# Fitting an antibody Fv to a mixed aromatic and polar surface

A surface that mixes exposed aromatic rings with amides and charged side chains asks two things of a binder: it must cover the nonpolar faces, and it must give any polar group it buries a substitute for water. The site considered here, on a maltose/galactoside acetyltransferase domain-containing protein from Pseudogymnoascus, posed that problem across helices, strands and loops.

The target sequence, possibly a single domain of the protein: MASALEHLNVRDLTKEELDAATECERQIADLKFIPSIDGHDVCDDPTRLGIASEAFYKKFNPWSKMGGRNIQLQAFRFDKRAKLPMYGGSMLFIPTVITGSATIAGQALKVGSYVELTSDVTVEPQVCCLVFRAN

The starting Fv: VH: QVQLVQSGAEVKKPGASVKVSCKAFGYSTIYSQIHWVRQAPGQGLEWVGWIHMEGGDTNYAQKFQGRVTMTRDTSISTAYMELSRLRSDDTAVYYCARSLFLQNWLEIWGQGTMVTVSS VL: DIQMTQSPSSVSASVGDRVTIACRASESVYQYLNWYQQRPGKAPQLLIYAASKLQSGVPSRFSGSGSGTDFTLTINSLQPEDFATYYCQQYNTDSYTFGGGTKLEIK

Predicted complex (target, then binder):
Amino acid sequence: MASALEHLNVRDLTKEELDAATECERQIADLKFIPSIDGHDVCDDPTRLGIASEAFYKKFNPWSKMGGRNIQLQAFRFDKRAKLPMYGGSMLFIPTVITGSATIAGQALKVGSYVELTSDVTVEPQVCCLVFRAN
Amino acid sequence: QVQLVQSGAEVKKPGASVKVSCKAFGYSTIYSQIHWVRQAPGQGLEWVGWIHMEGGDTNYAQKFQGRVTMTRDTSISTAYMELSRLRSDDTAVYYCARSLFLQNWLEIWGQGTMVTVSS
Amino acid sequence: DIQMTQSPSSVSASVGDRVTIACRASESVYQYLNWYQQRPGKAPQLLIYAASKLQSGVPSRFSGSGSGTDFTLTINSLQPEDFATYYCQQYNTDSYTFGGGTKLEIK
Repeated sequence: MASALEHLNVRDLTKEELDAATECERQIADLKFIPSIDGHDVCDDPTRLGIASEAFYKKFNPWSKMGGRNIQLQAFRFDKRAKLPMYGGSMLFIPTVITGSATIAGQALKVGSYVELTSDVTVEPQVCCLVFRAN
Repeated sequence: QVQLVQSGAEVKKPGASVKVSCKAFGYSTIYSQIHWVRQAPGQGLEWVGWIHMEGGDTNYAQKFQGRVTMTRDTSISTAYMELSRLRSDDTAVYYCARSLFLQNWLEIWGQGTMVTVSS
Repeated sequence: DIQMTQSPSSVSASVGDRVTIACRASESVYQYLNWYQQRPGKAPQLLIYAASKLQSGVPSRFSGSGSGTDFTLTINSLQPEDFATYYCQQYNTDSYTFGGGTKLEIK
């Protein structure tokens, strides 16, 4: 029943975007992450995340991709199956490290791509990611 | 050190316009929104709108639609708010504010610009 | 626009008291709610973001709670520097809105 599954909108990162996202992940890997109510871990250092992500968001330009809306950057770790709620908006999900066979809404995740999301999804471990939220 | 510095106080008559500037120091503003928030004497904070520095996109509170214009000059890291057809109840301190990095909270505030509208 | 209603509009308290300030949104803003402190003659300062997260440098006697439409700011063991006006502000939509403010005065 593959036709019953929702197809996600997956885009490739450019080489420059991927290199910048990889560098961002390297800088944030040892920052403090705390559990969320939804079961995934969230970076608890928005200032250092902002500094580490500057090169990436300049190249990626989330405003052009999300229509210039209010945009928030988060970093997550999924060490177990967890829900990723939308909270009435949209998200760009950018995996930065994958261990094993991580999925989002049943579809395989790949470093070097990003996923456009407009609804709540379930994420299967293990994945580290950057997320832009627009509301 | 990041800082927002605003233009000086203004005294205007009803029906005039005022243009307030907000210059950013100590970081790039190209990917940020500059917000304008006003406060009438003895009153609370009132959001006026924002401008996105990169593209110049704006969003205004419904109350100010048609009377406010926000512009920017990225070459000097400066945002502007112009309010037209001034009334006495536009007398307020006008603040600019922004987030420090891609966040949706206002960490950095200008010192405020007093605009007085009187006959 | 989402309307934000704060209560009470003012409160008198003594140093050492516990104070609770409420903020209600006209529709769900999820956790997209900030709290600001404004001392007389000064620009506002961010206290709490995302309903419950303390901004860097904010004393632990401040805490925020709530989600959806009902939010609370709590100040435990009130200090002299805490006498100020407090504002909530939603950012769930492109149109930011502030609550009416709560003035905290010394008794």

All structures and binding outcomes below are predictions, with no measured affinities behind them. Binder residues carry H: or L: for the heavy or light chain, and target residues have no prefix. Numbering is sequential along each chain rather than by an antibody scheme.

In the starting model, CDR-H3 lay against the helical residues P46, G50, I51 and Y57 and made a backbone hydrogen bond to the strand at L73. CDR-H1 and CDR-H2 met W63, CDR-L1 gathered around Y87, and both chains approached the loop residue N70. Each candidate was compared with the parent sequence, meaning the best design at that point.

## H:W50→H

The candidate carrying H:W50→H ranked lower and was set aside. This CDR-H2 tryptophan had only grazed G68 and N70, and the histidine could not be placed reliably. Such light contact hardly explains the loss, though the large indole may have supported the neighbouring binder loops.

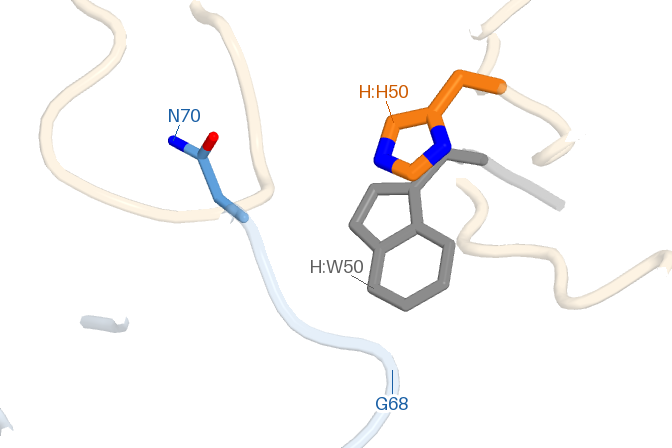
H:W50→H beside G68 and N70, with the old side chain in gray, the new one in orange and target residues in blue. Dashes in these pictures mark polar contacts in a single prediction; the text counts only contacts that most of the models share.

## L:Y30→W/L:Y91→H

Together, L:Y30→W/L:Y91→H were predicted to be neutral, so the parent sequence stayed. In CDR-L1, L:Y30 had rested against Y87, while L:Y91 in CDR-L3 had just reached Q72 and N135. Neither new ring had a trustworthy position, and two harmless edits could not be told apart from two that cancelled.

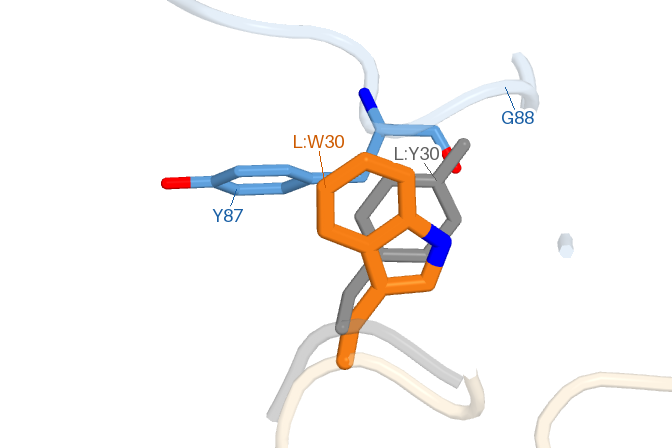
L:Y30→W with target residues Y87 and G88.

## H:Q103→D/H:N104→S

The CDR-H3 pair H:Q103→D/H:N104→S was predicted to weaken binding and was dropped. The glutamine had leaned on P46, and the asparagine on N70 and Q72. Shorter side chains might have lost that reach, and a carboxylate is costly to bury, but the new geometry was too uncertain to confirm either idea.

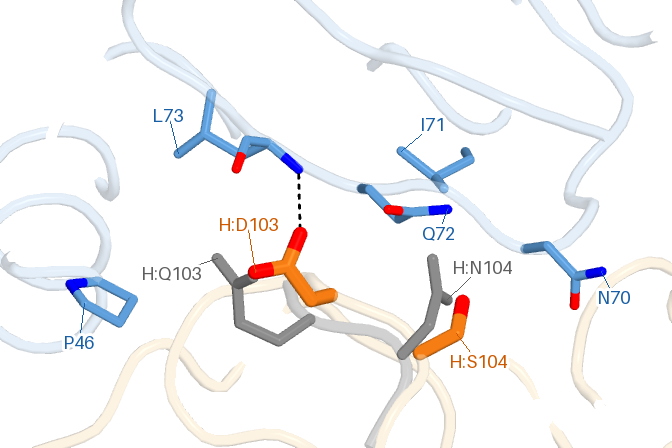
H:Q103→D/H:N104→S with P46 and the target segment from N70 to L73.

## H:N104→D/L:Y30→R

With H:N104→D/L:Y30→R, the Fv was less likely to bind, by the model, and neither edit was kept. Both put a charge where a neutral residue had met the target, one beside N70 and Q72 and the other against Y87. The cost of desolvating those charges is a plausible cause, although no dependable arrangement emerged for either.

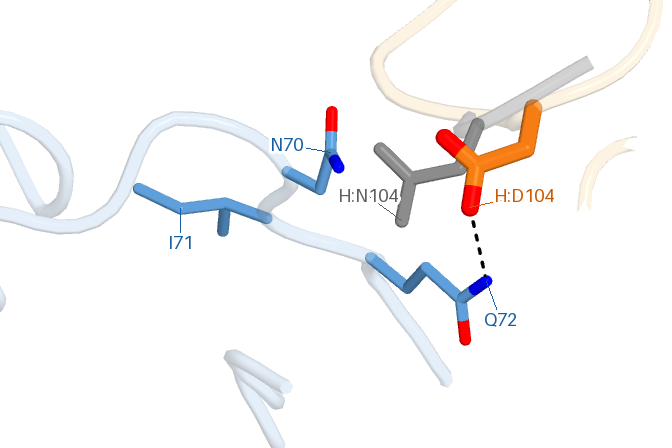
H:N104→D near target residues N70, I71 and Q72.

## H:Q33→P

H:Q33→P ranked far higher, and this candidate became the parent sequence. In CDR-H1, the glutamine's hydrogen bond to N70 gave way to a proline ring lying against the same residue.

The changes spread across the interface. H:F101 reached T47, H:Q103 bonded to the backbone of L73, and L:Y32 formed a hydrogen bond with R133. Meanwhile H:Y31 lost its bond to the K58 backbone, and both it and H:L102 stopped packing against W63. Proline restricts the backbone, so the gain may have come from reseating the loops as much as from the local contact.

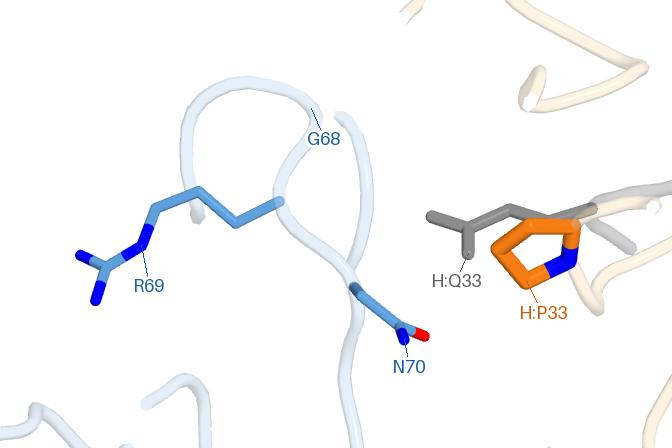
H:Q33→P beside target residues G68, R69 and N70.

## L:K53→R/L:N92→F

The edits L:K53→R/L:N92→F were predicted to be beneficial, and both were carried forward. In CDR-L2, arginine preserved the lysine's salt bridge to D44 and also lay against I34. In CDR-L3, the asparagine had only brushed Y87 and N135, whereas phenylalanine packed against both and made a backbone hydrogen bond with N135. Each larger side chain appeared to cover more of the target, but their contributions were not separated.

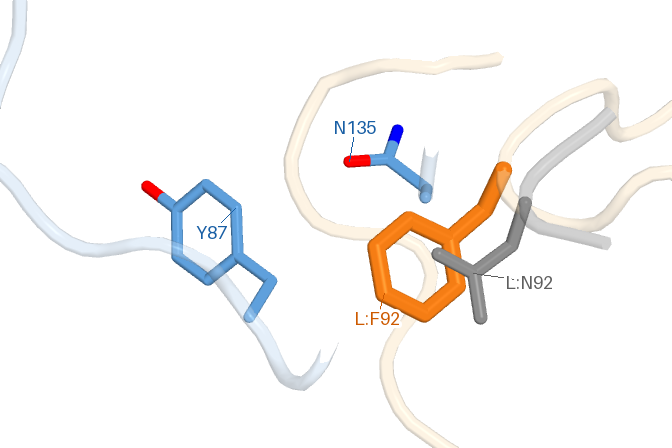
L:N92→F with target residues Y87 and N135.

## L:Y32→F

L:Y32→F was predicted to strengthen binding and joined the parent sequence. By this stage the CDR-L1 tyrosine touched Y87 but no longer showed its hydrogen bond to R133. Phenylalanine kept the Y87 contact and added packing against R133 and N135, while the adjacent L:Q31 gained a hydrogen bond to Y87. Removing a hydroxyl that lacked a steady target partner probably let the ring settle closer.

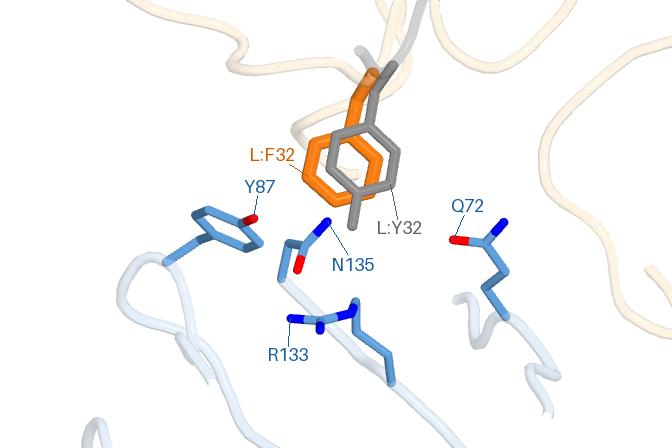
L:Y32→F among Q72, Y87, R133 and N135 of the target.

## L:Y91→L

After L:Y91→L the design ranked lower, so the tyrosine stayed. It had made only glancing contact with Q72, and leucine made no lasting contact at all. The bond from L:Q31 to Y87 also disappeared, suggesting that the ring helped to position nearby light-chain residues.

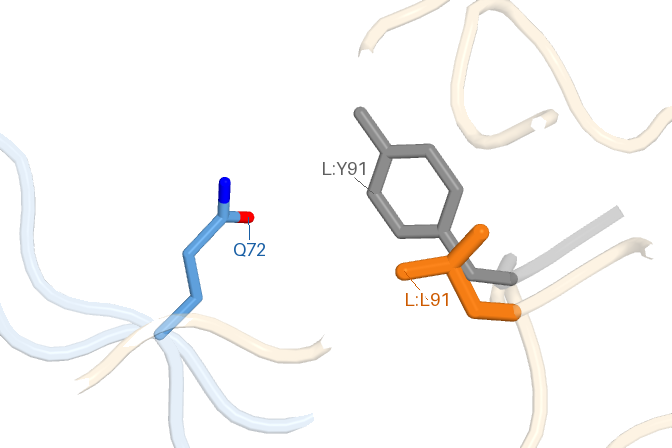
L:Y91→L with target residue Q72.

## H:Q103→F

H:Q103→F was predicted to be deleterious and was not retained. In the parent sequence, the glutamine lay on P46 and hydrogen-bonded to Q72 and the L73 backbone. Phenylalanine spread over P46, L49, G50 and L73 but could make neither bond. The broader nonpolar contact apparently did not repay the loss of a polar partner for the strand.

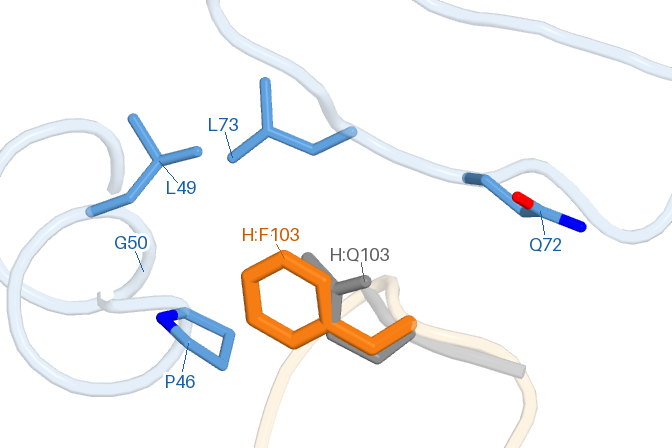
H:Q103→F with target residues P46, L49, G50, Q72 and L73.

## H:D57→V

The ranking hardly moved with H:D57→V, and the parent sequence was unchanged. Aspartate and valine both sat against W63, so this CDR-H2 contact seemed to depend little on charge.

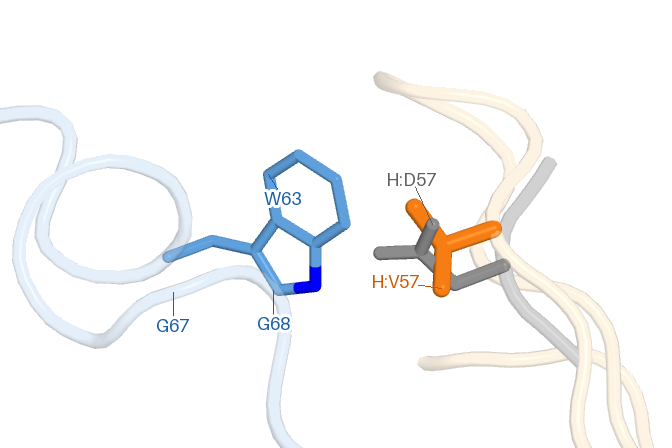
H:D57→V near W63, G67 and G68 of the target.

## H:N104→Y/L:Y30→N

By the model, H:N104→Y/L:Y30→N made binding less likely, and the pair was discarded. H:N104 now only skimmed N70, I71 and Q72. Tyrosine pressed against these and N135, and bonded to the backbones of N70 and R133. L:N30 kept contact with Y87 and hydrogen-bonded to it.

Against those gains, L:Q31 lost its bond to Y87 and L:F92 its packing on N135. The bulky tyrosine may have crowded the light chain, or the ring at L:30 may have been missed.

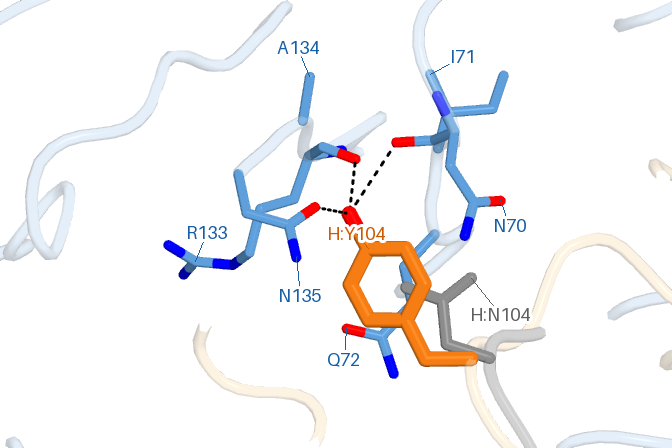
H:N104→Y with the target segments N70 to Q72 and R133 to N135.

## H:H52→N/H:E107→D

The combination H:H52→N/H:E107→D ranked far lower and was rejected. In CDR-H2, asparagine stayed against W63 but lacked the histidine's hydrogen bond to it. In CDR-H3, shortening the glutamate removed a faint contact with T47. These modest changes do not readily account for so large a drop.

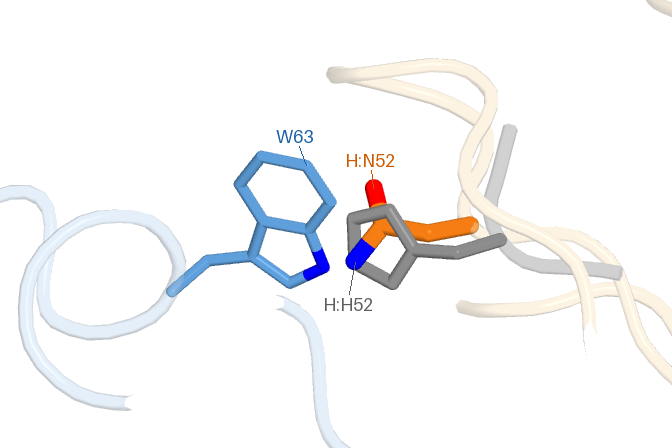
H:H52→N beside target residue W63.

## H:G55→Y

H:G55→Y was predicted to be neutral and was not adopted. Where the CDR-H2 glycine had scarcely met W63, tyrosine packed against it and bonded to N61. H:W50 and H:D57 also gained interactions with W63, and H:L102 with G50. However, hydrogen bonds were lost from H:H52 to W63, H:L102 to L73 and H:Q103 to Q72, so gains and losses plausibly cancelled.

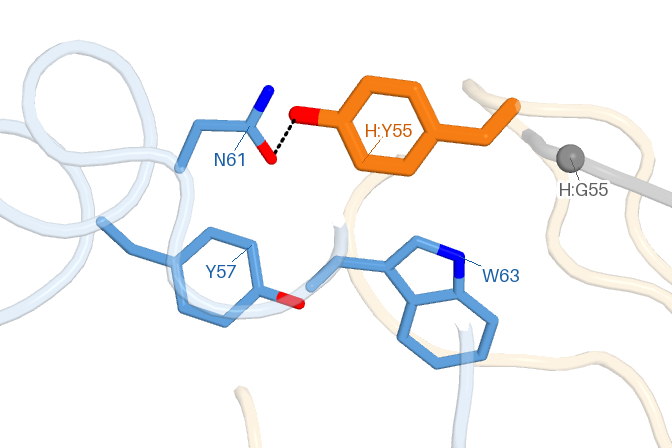
H:G55→Y with target residues Y57, N61 and W63.

## H:H52→N/L:F92→N

The candidate with H:H52→N/L:F92→N ranked about level with the parent sequence, which was kept. H:N52 again touched W63 without a hydrogen bond. L:N92 traded the ring's packing for hydrogen bonds to R133 and N135, retaining the backbone bond. Elsewhere, H:W50 reached R69 and L:Q31 lost its bond to Y87.

H:H52→N therefore did not always bring a large penalty. Either H:E107→D drove much of the earlier drop, or the new polar contacts compensated here.

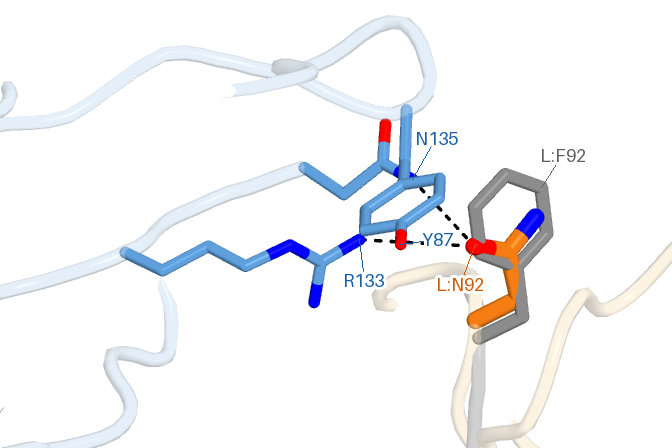
L:F92→N with Y87, R133 and N135 of the target.

## L:D94→G

Predicted binding was essentially unchanged by L:D94→G, and the aspartate remained. This CDR-L3 residue had been at the fringe of R69 and N70, and glycine made no persistent contact, consistent with a side chain that contributed little.

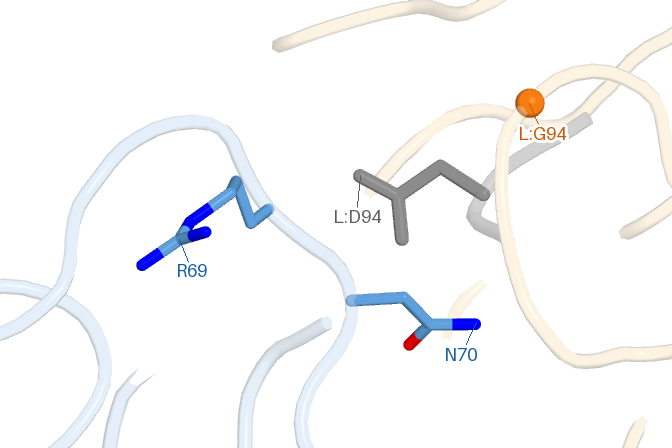
L:D94→G near target residues R69 and N70.

## The resulting Fv and what the target favors

The best design combined H:Q33→P/L:Y32→F/L:K53→R/L:N92→F. It ranked far higher than the start, and its interface was modelled with confidence.

Its sequence: VH: QVQLVQSGAEVKKPGASVKVSCKAFGYSTIYSPIHWVRQAPGQGLEWVGWIHMEGGDTNYAQKFQGRVTMTRDTSISTAYMELSRLRSDDTAVYYCARSLFLQNWLEIWGQGTMVTVSS VL: DIQMTQSPSSVSASVGDRVTIACRASESVYQFLNWYQQRPGKAPQLLIYAASRLQSGVPSRFSGSGSGTDFTLTINSLQPEDFATYYCQQYFTDSYTFGGGTKLEIK

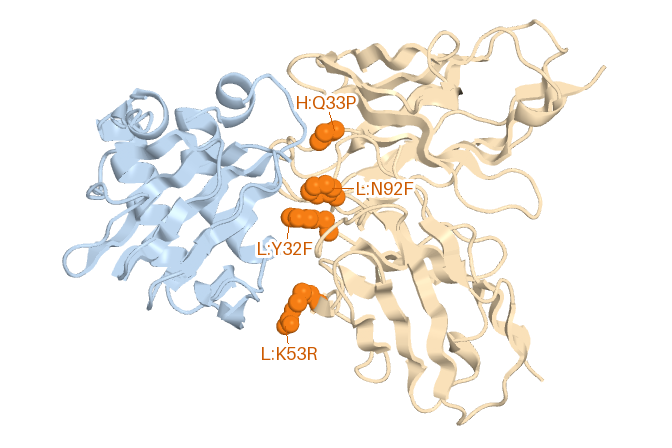
The whole final complex, with the target in pale blue, the binder in pale orange and side chains that differ from the start as orange spheres.

In the heavy chain, the predictions favor proline at H:33 against N70, and glutamine over phenylalanine at H:103, where an amide can bond to Q72 and the L73 backbone. Around these, H:Y31, H:F101, H:L102 and H:W105, together with L:Y49, covered the helical surface, although none was varied. H:H52 supplied both packing and a hydrogen bond at W63.

In the light chain, they favor an aromatic cluster around Y87, R133 and N135, most clearly phenylalanine over tyrosine at L:32. Arginine at L:53, spanning D44 and I34, and phenylalanine at L:92 were favored as a pair, though asparagine at L:92 was tolerated in another combination.

The predictions argue against replacing H:W50 with histidine or L:Y91 with leucine, however slight those rings' contacts looked. They also suggest keeping asparagine at H:104 and avoiding H:H52→N/H:E107→D, with the caution that this evidence came only from paired edits. Added bulk brought no predicted benefit where it displaced the hydrogen bonds to Q72 and L73.